Designing a minibinder against a haloacid dehalogenase-like hydrolase

The target is a haloacid dehalogenase-like hydrolase from Negativicutes, or possibly one domain of it.

Target sequence: SLYVYLFELNLRNLLYVIYPGVEALLKTIKETFKDDAEYAEYGIKVENYIVSTGFAETIRGTSLMPWIDGIWGCELLDGPDGNGGSVISEAVYTIDNTTKTRALFEINKGIGKVPDIDVNSQIEKSMRRVQFEHMIYIADGPSDIPAFSVVKQNGGLTFAIYPKGDYRAMQQVDQMRANGRVDMYGEADYTPDTTAYMWITDKIRQMGKQILADEKARICASASSVPKHLN

Starting binder sequence: MTYMEKAQAAAKEIIDNADKLSVDEKLAIAEKFMDSLGDYDNPELKANIRAYVKEGSYDLMEAAINELGREAEEAERARRARGGGRR

The predicted pose of the binder on its target:
Amino acid sequence: SLYVYLFELNLRNLLYVIYPGVEALLKTIKETFKDDAEYAEYGIKVENYIVSTGFAETIRGTSLMPWIDGIWGCELLDGPDGNGGSVISEAVYTIDNTTKTRALFEINKGIGKVPDIDVNSQIEKSMRRVQFEHMIYIADGPSDIPAFSVVKQNGGLTFAIYPKGDYRAMQQVDQMRANGRVDMYGEADYTPDTTAYMWITDKIRQMGKQILADEKARICASASSVPKHLN
Amino acid sequence: MTYMEKAQAAAKEIIDNADKLSVDEKLAIAEKFMDSLGDYDNPELKANIRAYVKEGSYDLMEAAINELGREAEEAERARRARGGGRR
Repeated sequence: SLYVYLFELNLRNLLYVIYPGVEALLKTIKETFKDDAEYAEYGIKVENYIVSTGFAETIRGTSLMPWIDGIWGCELLDGPDGNGGSVISEAVYTIDNTTKTRALFEINKGIGKVPDIDVNSQIEKSMRRVQFEHMIYIADGPSDIPAFSVVKQNGGLTFAIYPKGDYRAMQQVDQMRANGRVDMYGEADYTPDTTAYMWITDKIRQMGKQILADEKARICASASSVPKHLN
Repeated sequence: MTYMEKAQAAAKEIIDNADKLSVDEKLAIAEKFMDSLGDYDNPELKANIRAYVKEGSYDLMEAAINELGREAEEAERARRARGGGRR
């Protein structure tokens, strides 16, 4: 069983600004169950995925990488330079609001972790690598409404952030929660004692506890083939 | 039926019968749904739905159809609230 936490990093093309506390949060949540043998026995772990409109290679160059299990972002195609080296020759993939939904289904099905599949592969929902009800999707703005809807409608959790001091963005995410589009919202600050930090860490623990209980119940049901009390 | 119920029904019909329906038949089901949304329109989302049907991207198609239904439902609710608030 697998936990997936999806972060959208709000990276500007000209200035890569990472919100406060992201690295520490990614480490903290990835290590949530590291010292619990029962969770390890059932294979319950946290995976962190980045879905970003920025270039994936820029993210790969940051100190976040030890805590990231996959990146969906704009990709560049390397080509030969004529001297046996490589140059960046074209952008191969772009991420926008439409393709964020594609990234969610690719994570769900296990693209990059399961060989020989693509987003259009027909995989029974129960057999997919990462169940949506085991996802927490964290992103800003109404530009992510379709992605929030996919996660929430399929049983996952959603948290909308707004930049510090941005009153209009705060109003937008407040409206999104009021309309049932997201489960919670808060300032884009992941340092300890912030709403985002507390909510995300709390929900990860709740989600892990639920996964463990469900796995125990499944195993118990498979082992119990004879009713004990037939009156 | 609410617009969300229509969305869910259209997506289910296409998905459950994907092996039996031609692309044109799938598009017809999607178009019937998209034409049933009253005055609400979102041309970009409708174009995406058509593309997903043609590509066989059924998870993405379902998500887009459901989002269009949700948008139409919210627009209808907002229209009724404005009409009720005109006293």

All structures and outcomes here are predictions from a structural model, and none has been verified by experiment.

Q: What does the swap Y58Q, in the binder's helix 4, do to the starting design?

A: It is predicted to be beneficial. Tyrosine only grazes the target's loop residue Q122, and the smaller, more polar glutamine does the same, so the contacts do not explain the gain. This variant becomes the parent sequence, the best so far and the basis for further swaps.

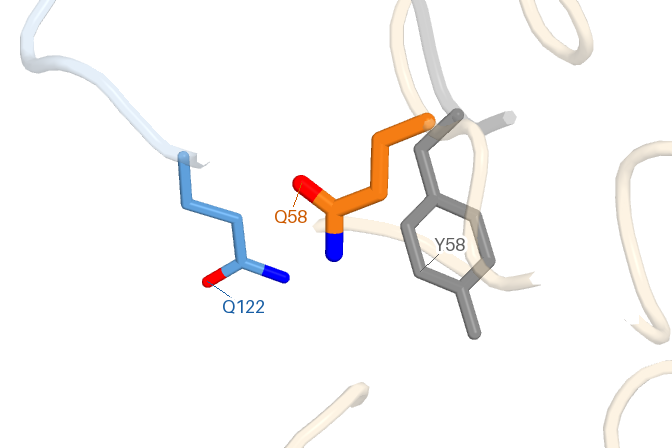
Y58Q beside target Q122, with the old side chain in gray, the new one in orange and the target in blue. Each close-up shows one of several predicted models, with close polar atoms joined by dashes; only those that persist from model to model count as bonds in the text.

Q: How do E62L and E74Y, both in helix 4, fare together?

A: The pair is predicted to be deleterious and is dropped. Binder E62 brushes target K125, whereas leucine finds no lasting partner. Binder E74 forms a salt bridge with target R181, while tyrosine lies against R181 and N179 and hydrogen-bonds to the latter. These new contacts may not repay the lost charge pairing, though either swap could be responsible.

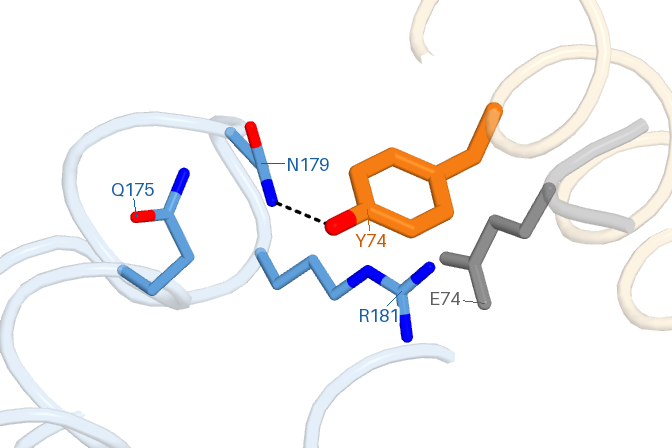
E74Y with target Q175, N179 and R181.

Q: What happens with S57L, in the loop before the binder's helix 4?

A: This swap is predicted to be strongly deleterious, and the parent sequence stays. Serine hydrogen-bonds to N120 in a target loop, but with leucine the binder cannot be placed reliably at all. Leucine has no hydroxyl to make that bond and may also be too bulky.

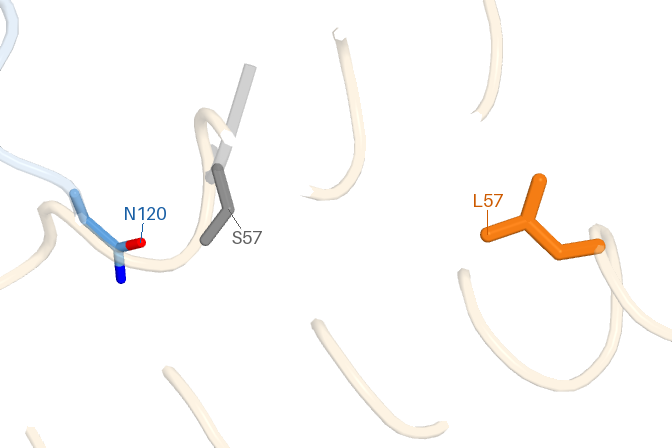
S57L near target N120, with the variant laid onto the parent's pose.

Q: What is the effect of N48H in helix 3 combined with L60H in helix 4?

A: A strongly deleterious effect is predicted, and neither swap is kept. In the parent sequence, N48 hydrogen-bonds to target T98, and L60 nestles among target T101, R102, F105 and V119. The variant has no dependable docked structure. A polar ring may fit poorly in leucine's largely nonpolar niche, but this pair alone cannot separate the two swaps.

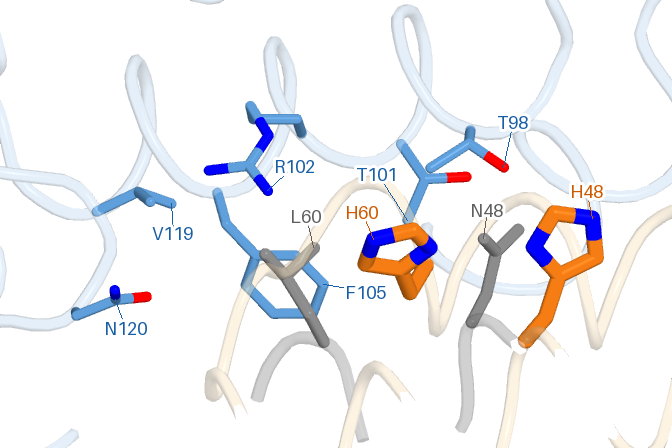
L60H and N48H with target T98, T101, R102, F105, V119 and N120, the variant laid onto the parent's pose.

Q: What does N48H do by itself?

A: Alone, it is predicted to be neutral, so the parent sequence is unchanged. Histidine rests against target T98 where asparagine makes a hydrogen bond, which suggests that the bond is dispensable. It also points to L60H as the main cause of the previous result.

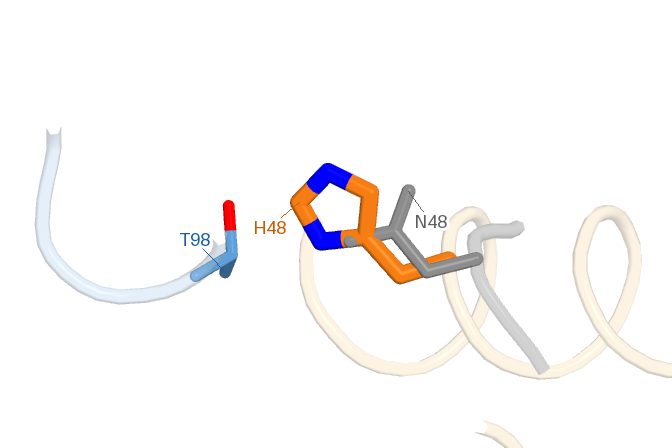
N48H beside target T98.

Q: How does the binder respond to D35R in helix 2 and A51K in helix 3?

A: Together they are predicted to be beneficial, and both enter the parent sequence. Neither position contacts the target consistently, before or after. Elsewhere, binder R70 now leans on target S149, and binder E74 on target N179. The added positive charge may act indirectly on the fold or its placement, but the mechanism and each swap's share are unclear.

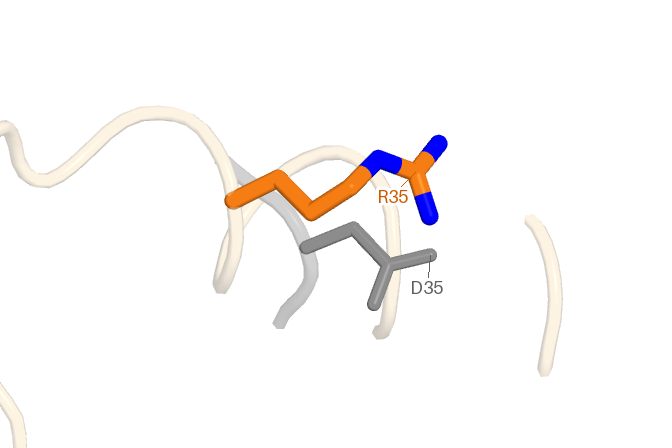
D35R, with no target residue close enough to be drawn.

Q: What comes of pairing N48Q with R70L in helix 4?

A: The variant is predicted to be beneficial and becomes the parent sequence. Binder N48 by now only skims target T98, and the longer glutamine settles against it. Binder R70 hydrogen-bonds to target S149 and Q153 and lies against S149 and R181, bringing its positive charge close to that of R181. Leucine gives up the hydrogen bonds but keeps the R181 contact. Relief of charge repulsion plausibly helps, though Q48 may contribute too.

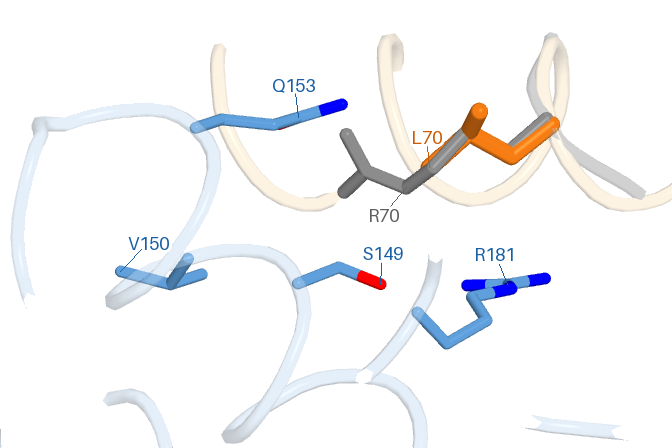
R70L with target S149, V150, Q153 and R181.

Q: What if helix 4 carries L60V and R77H?

A: This combination is predicted to be strongly deleterious and is discarded. Binder L60 reaches target T101, R102, F105 and V119, but valine retains only R102. Histidine loses R77's faint touch on target N179. Binder E74 also leaves N179, while binder E67 gains a hydrogen bond to target S149. Valine's shorter reach is the likeliest cause, although R77H is not tested alone.

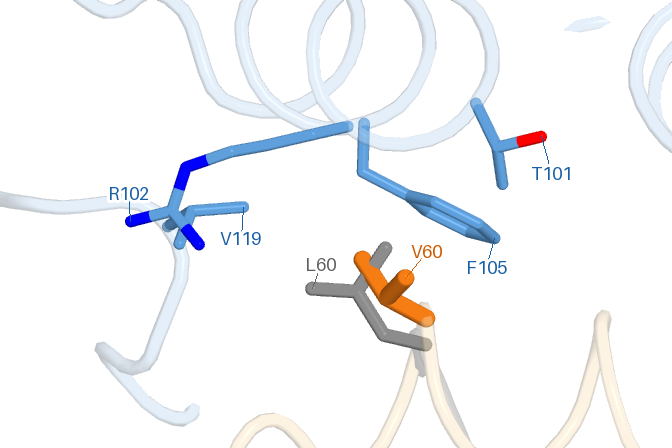
L60V with target T101, R102, F105 and V119.

Q: How does the single swap E74A fare?

A: It is predicted to be deleterious, so the binder keeps E74. Glutamate lies against target N179 and forms a salt bridge with R181, and alanine does neither. Binder E67 picks up a hydrogen bond to target S149, apparently too little to compensate. As with the earlier tyrosine, the result suggests that negative charge is useful here.

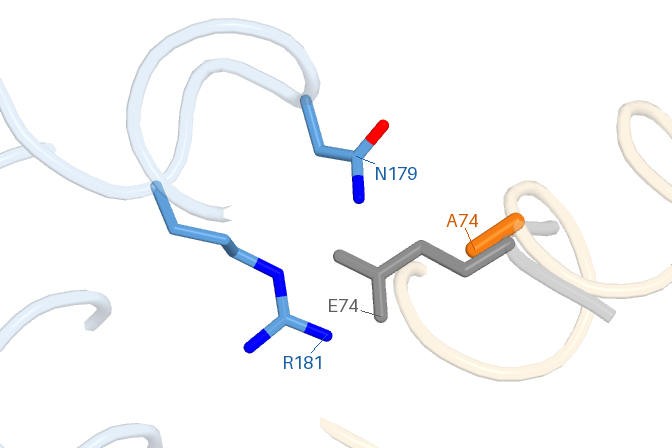
E74A with target N179 and R181.

Q: What follows from L70G together with R77A?

A: The predicted effect is deleterious, and the parent sequence stands. Binder L70 sits against target R181, which glycine scarcely reaches, and alanine loses R77's light contact with target N179. Glycine also tends to destabilize helices, so the cost could lie in the fold as well as in the lost contacts.

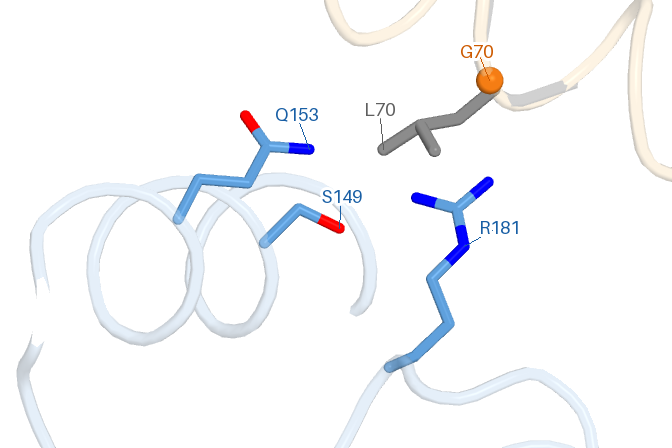
L70G with target S149, Q153 and R181.

Q: How do L70K and E74D work as a pair?

A: They are predicted to be deleterious and are not carried forward. Lysine keeps leucine's contact with target R181 and adds a hydrogen bond to the backbone of target N179. Aspartate preserves the salt bridge to R181 but, being shorter than glutamate, no longer rests on N179. That lost reach, the return of positive charge near R181, or both may outweigh the new bond.

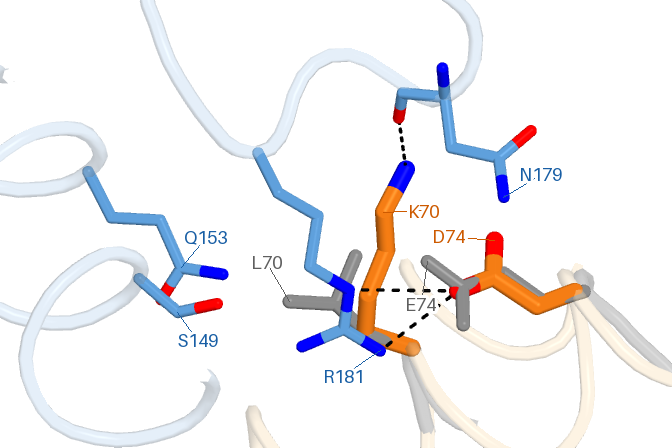
L70K and E74D with target S149, Q153, N179 and R181.

Q: What do E67I and E71T, both in helix 4, do?

A: This variant is predicted to be deleterious and is set aside. Binder E67 contacts target P146 and forms a salt bridge with R181, while isoleucine keeps only the P146 contact. Position 71 grazes R181 with either side chain, and binder E74 slips off target N179. The missing salt bridge is a likely cause, though both new residues are beta-branched and may also suit the helix less well.

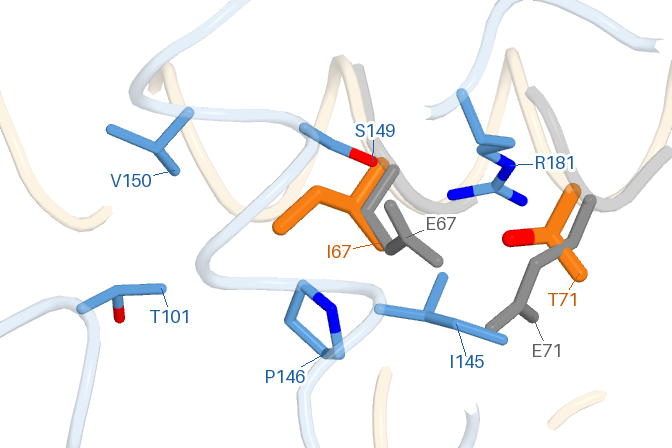
E67I and E71T with target T101, I145, P146, S149, V150 and R181.

Q: What is the outcome of S57T with L70A?

A: The two are predicted to be deleterious, leaving the parent sequence in place. Threonine has a hydroxyl, like serine, and preserves the hydrogen bond to target N120. Alanine has only a marginal contact with target R181, where leucine fits closely. The contacts point toward L70A, but a cost from threonine's extra methyl group cannot be excluded.

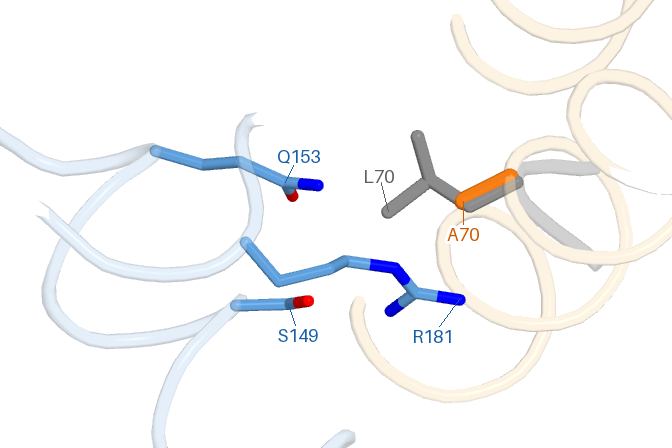
L70A with target S149, Q153 and R181.

Q: What about D59G and L70N, both in helix 4?

A: The prediction is strongly deleterious, and both swaps are dropped. In the parent sequence, D59 lies against target F105 and forms salt bridges with K109 and R128, while L70 contacts target R181. The variant yields no trustworthy bound arrangement. Other variants at position 70 still dock, so losing D59's charge is the likelier cause, though it is not isolated.

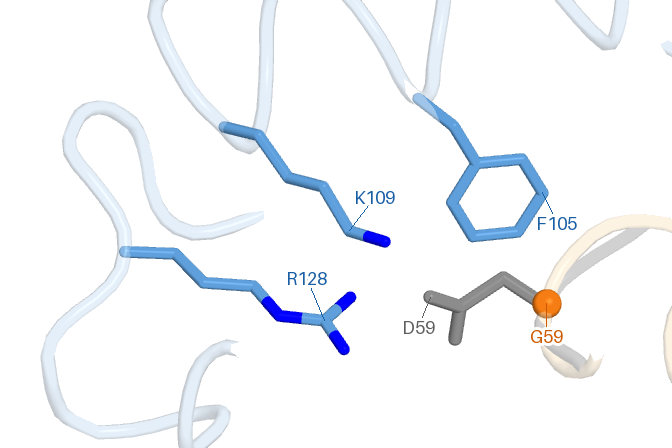
D59G with target F105, K109 and R128, the variant laid onto the parent's pose.

Q: What does E67M do on its own?

A: Methionine is predicted to be deleterious here, and E67 stays. It touches target I145 in place of glutamate's contact with P146 and salt bridge to R181. Binder L70 also loses R181, and binder E74 loses N179. Together with the isoleucine variant, this suggests that E67's charge helps hold this stretch of helix against the target.

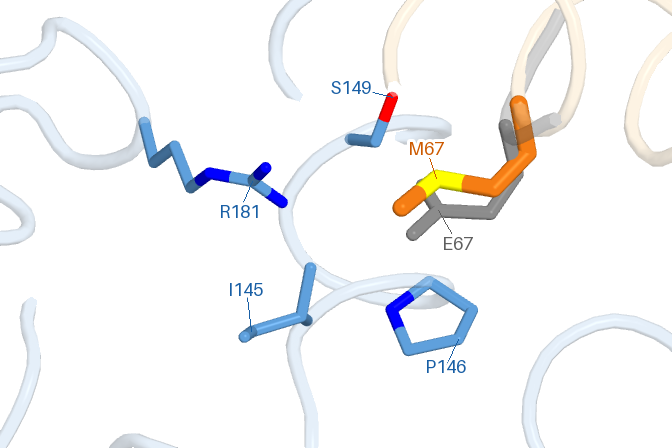
E67M with target I145, P146, S149 and R181.

The best design overall carries D35R, N48Q, A51K, Y58Q and R70L. It is predicted to be a large improvement on the start, and its interface is modelled with confidence.

Final binder sequence: MTYMEKAQAAAKEIIDNADKLSVDEKLAIAEKFMRSLGDYDNPELKAQIRKYVKEGSQDLMEAAINELGLEAEEAERARRARGGGRR

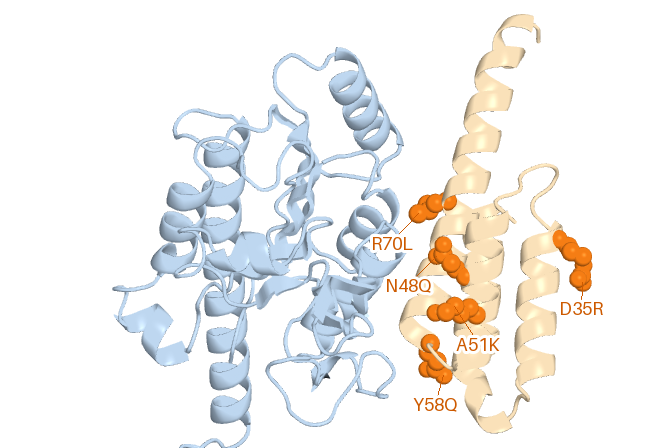
The final complex, with the target in pale blue, the binder in pale orange and the side chains that differ from the start as orange spheres.

For this target, the predictions favor a binder whose helix 4 carries most of the interface. At its start they favor leucine at 60, filling the niche of target T101, R102, F105 and V119, with A63 also against F105. Aspartate at 59 pairs with target K109 and R128, and a small hydroxyl side chain at 57 bonds to target N120. Further along, they favor surrounding target R181 with glutamates at 67 and 74 and an uncharged leucine at 70. Position 48, facing target T98, appears more tolerant. Q58 and the R35 and K51 pair are favored without a clear explanation from the contacts.

The predictions argue against a bulky nonpolar residue at 57, removing the charge at 67 or 74, and histidine at 60. With less certainty, since the swaps come in pairs, they also disfavor glycine at 59, shortening 60 or 74, and a tiny or positively charged residue at 70.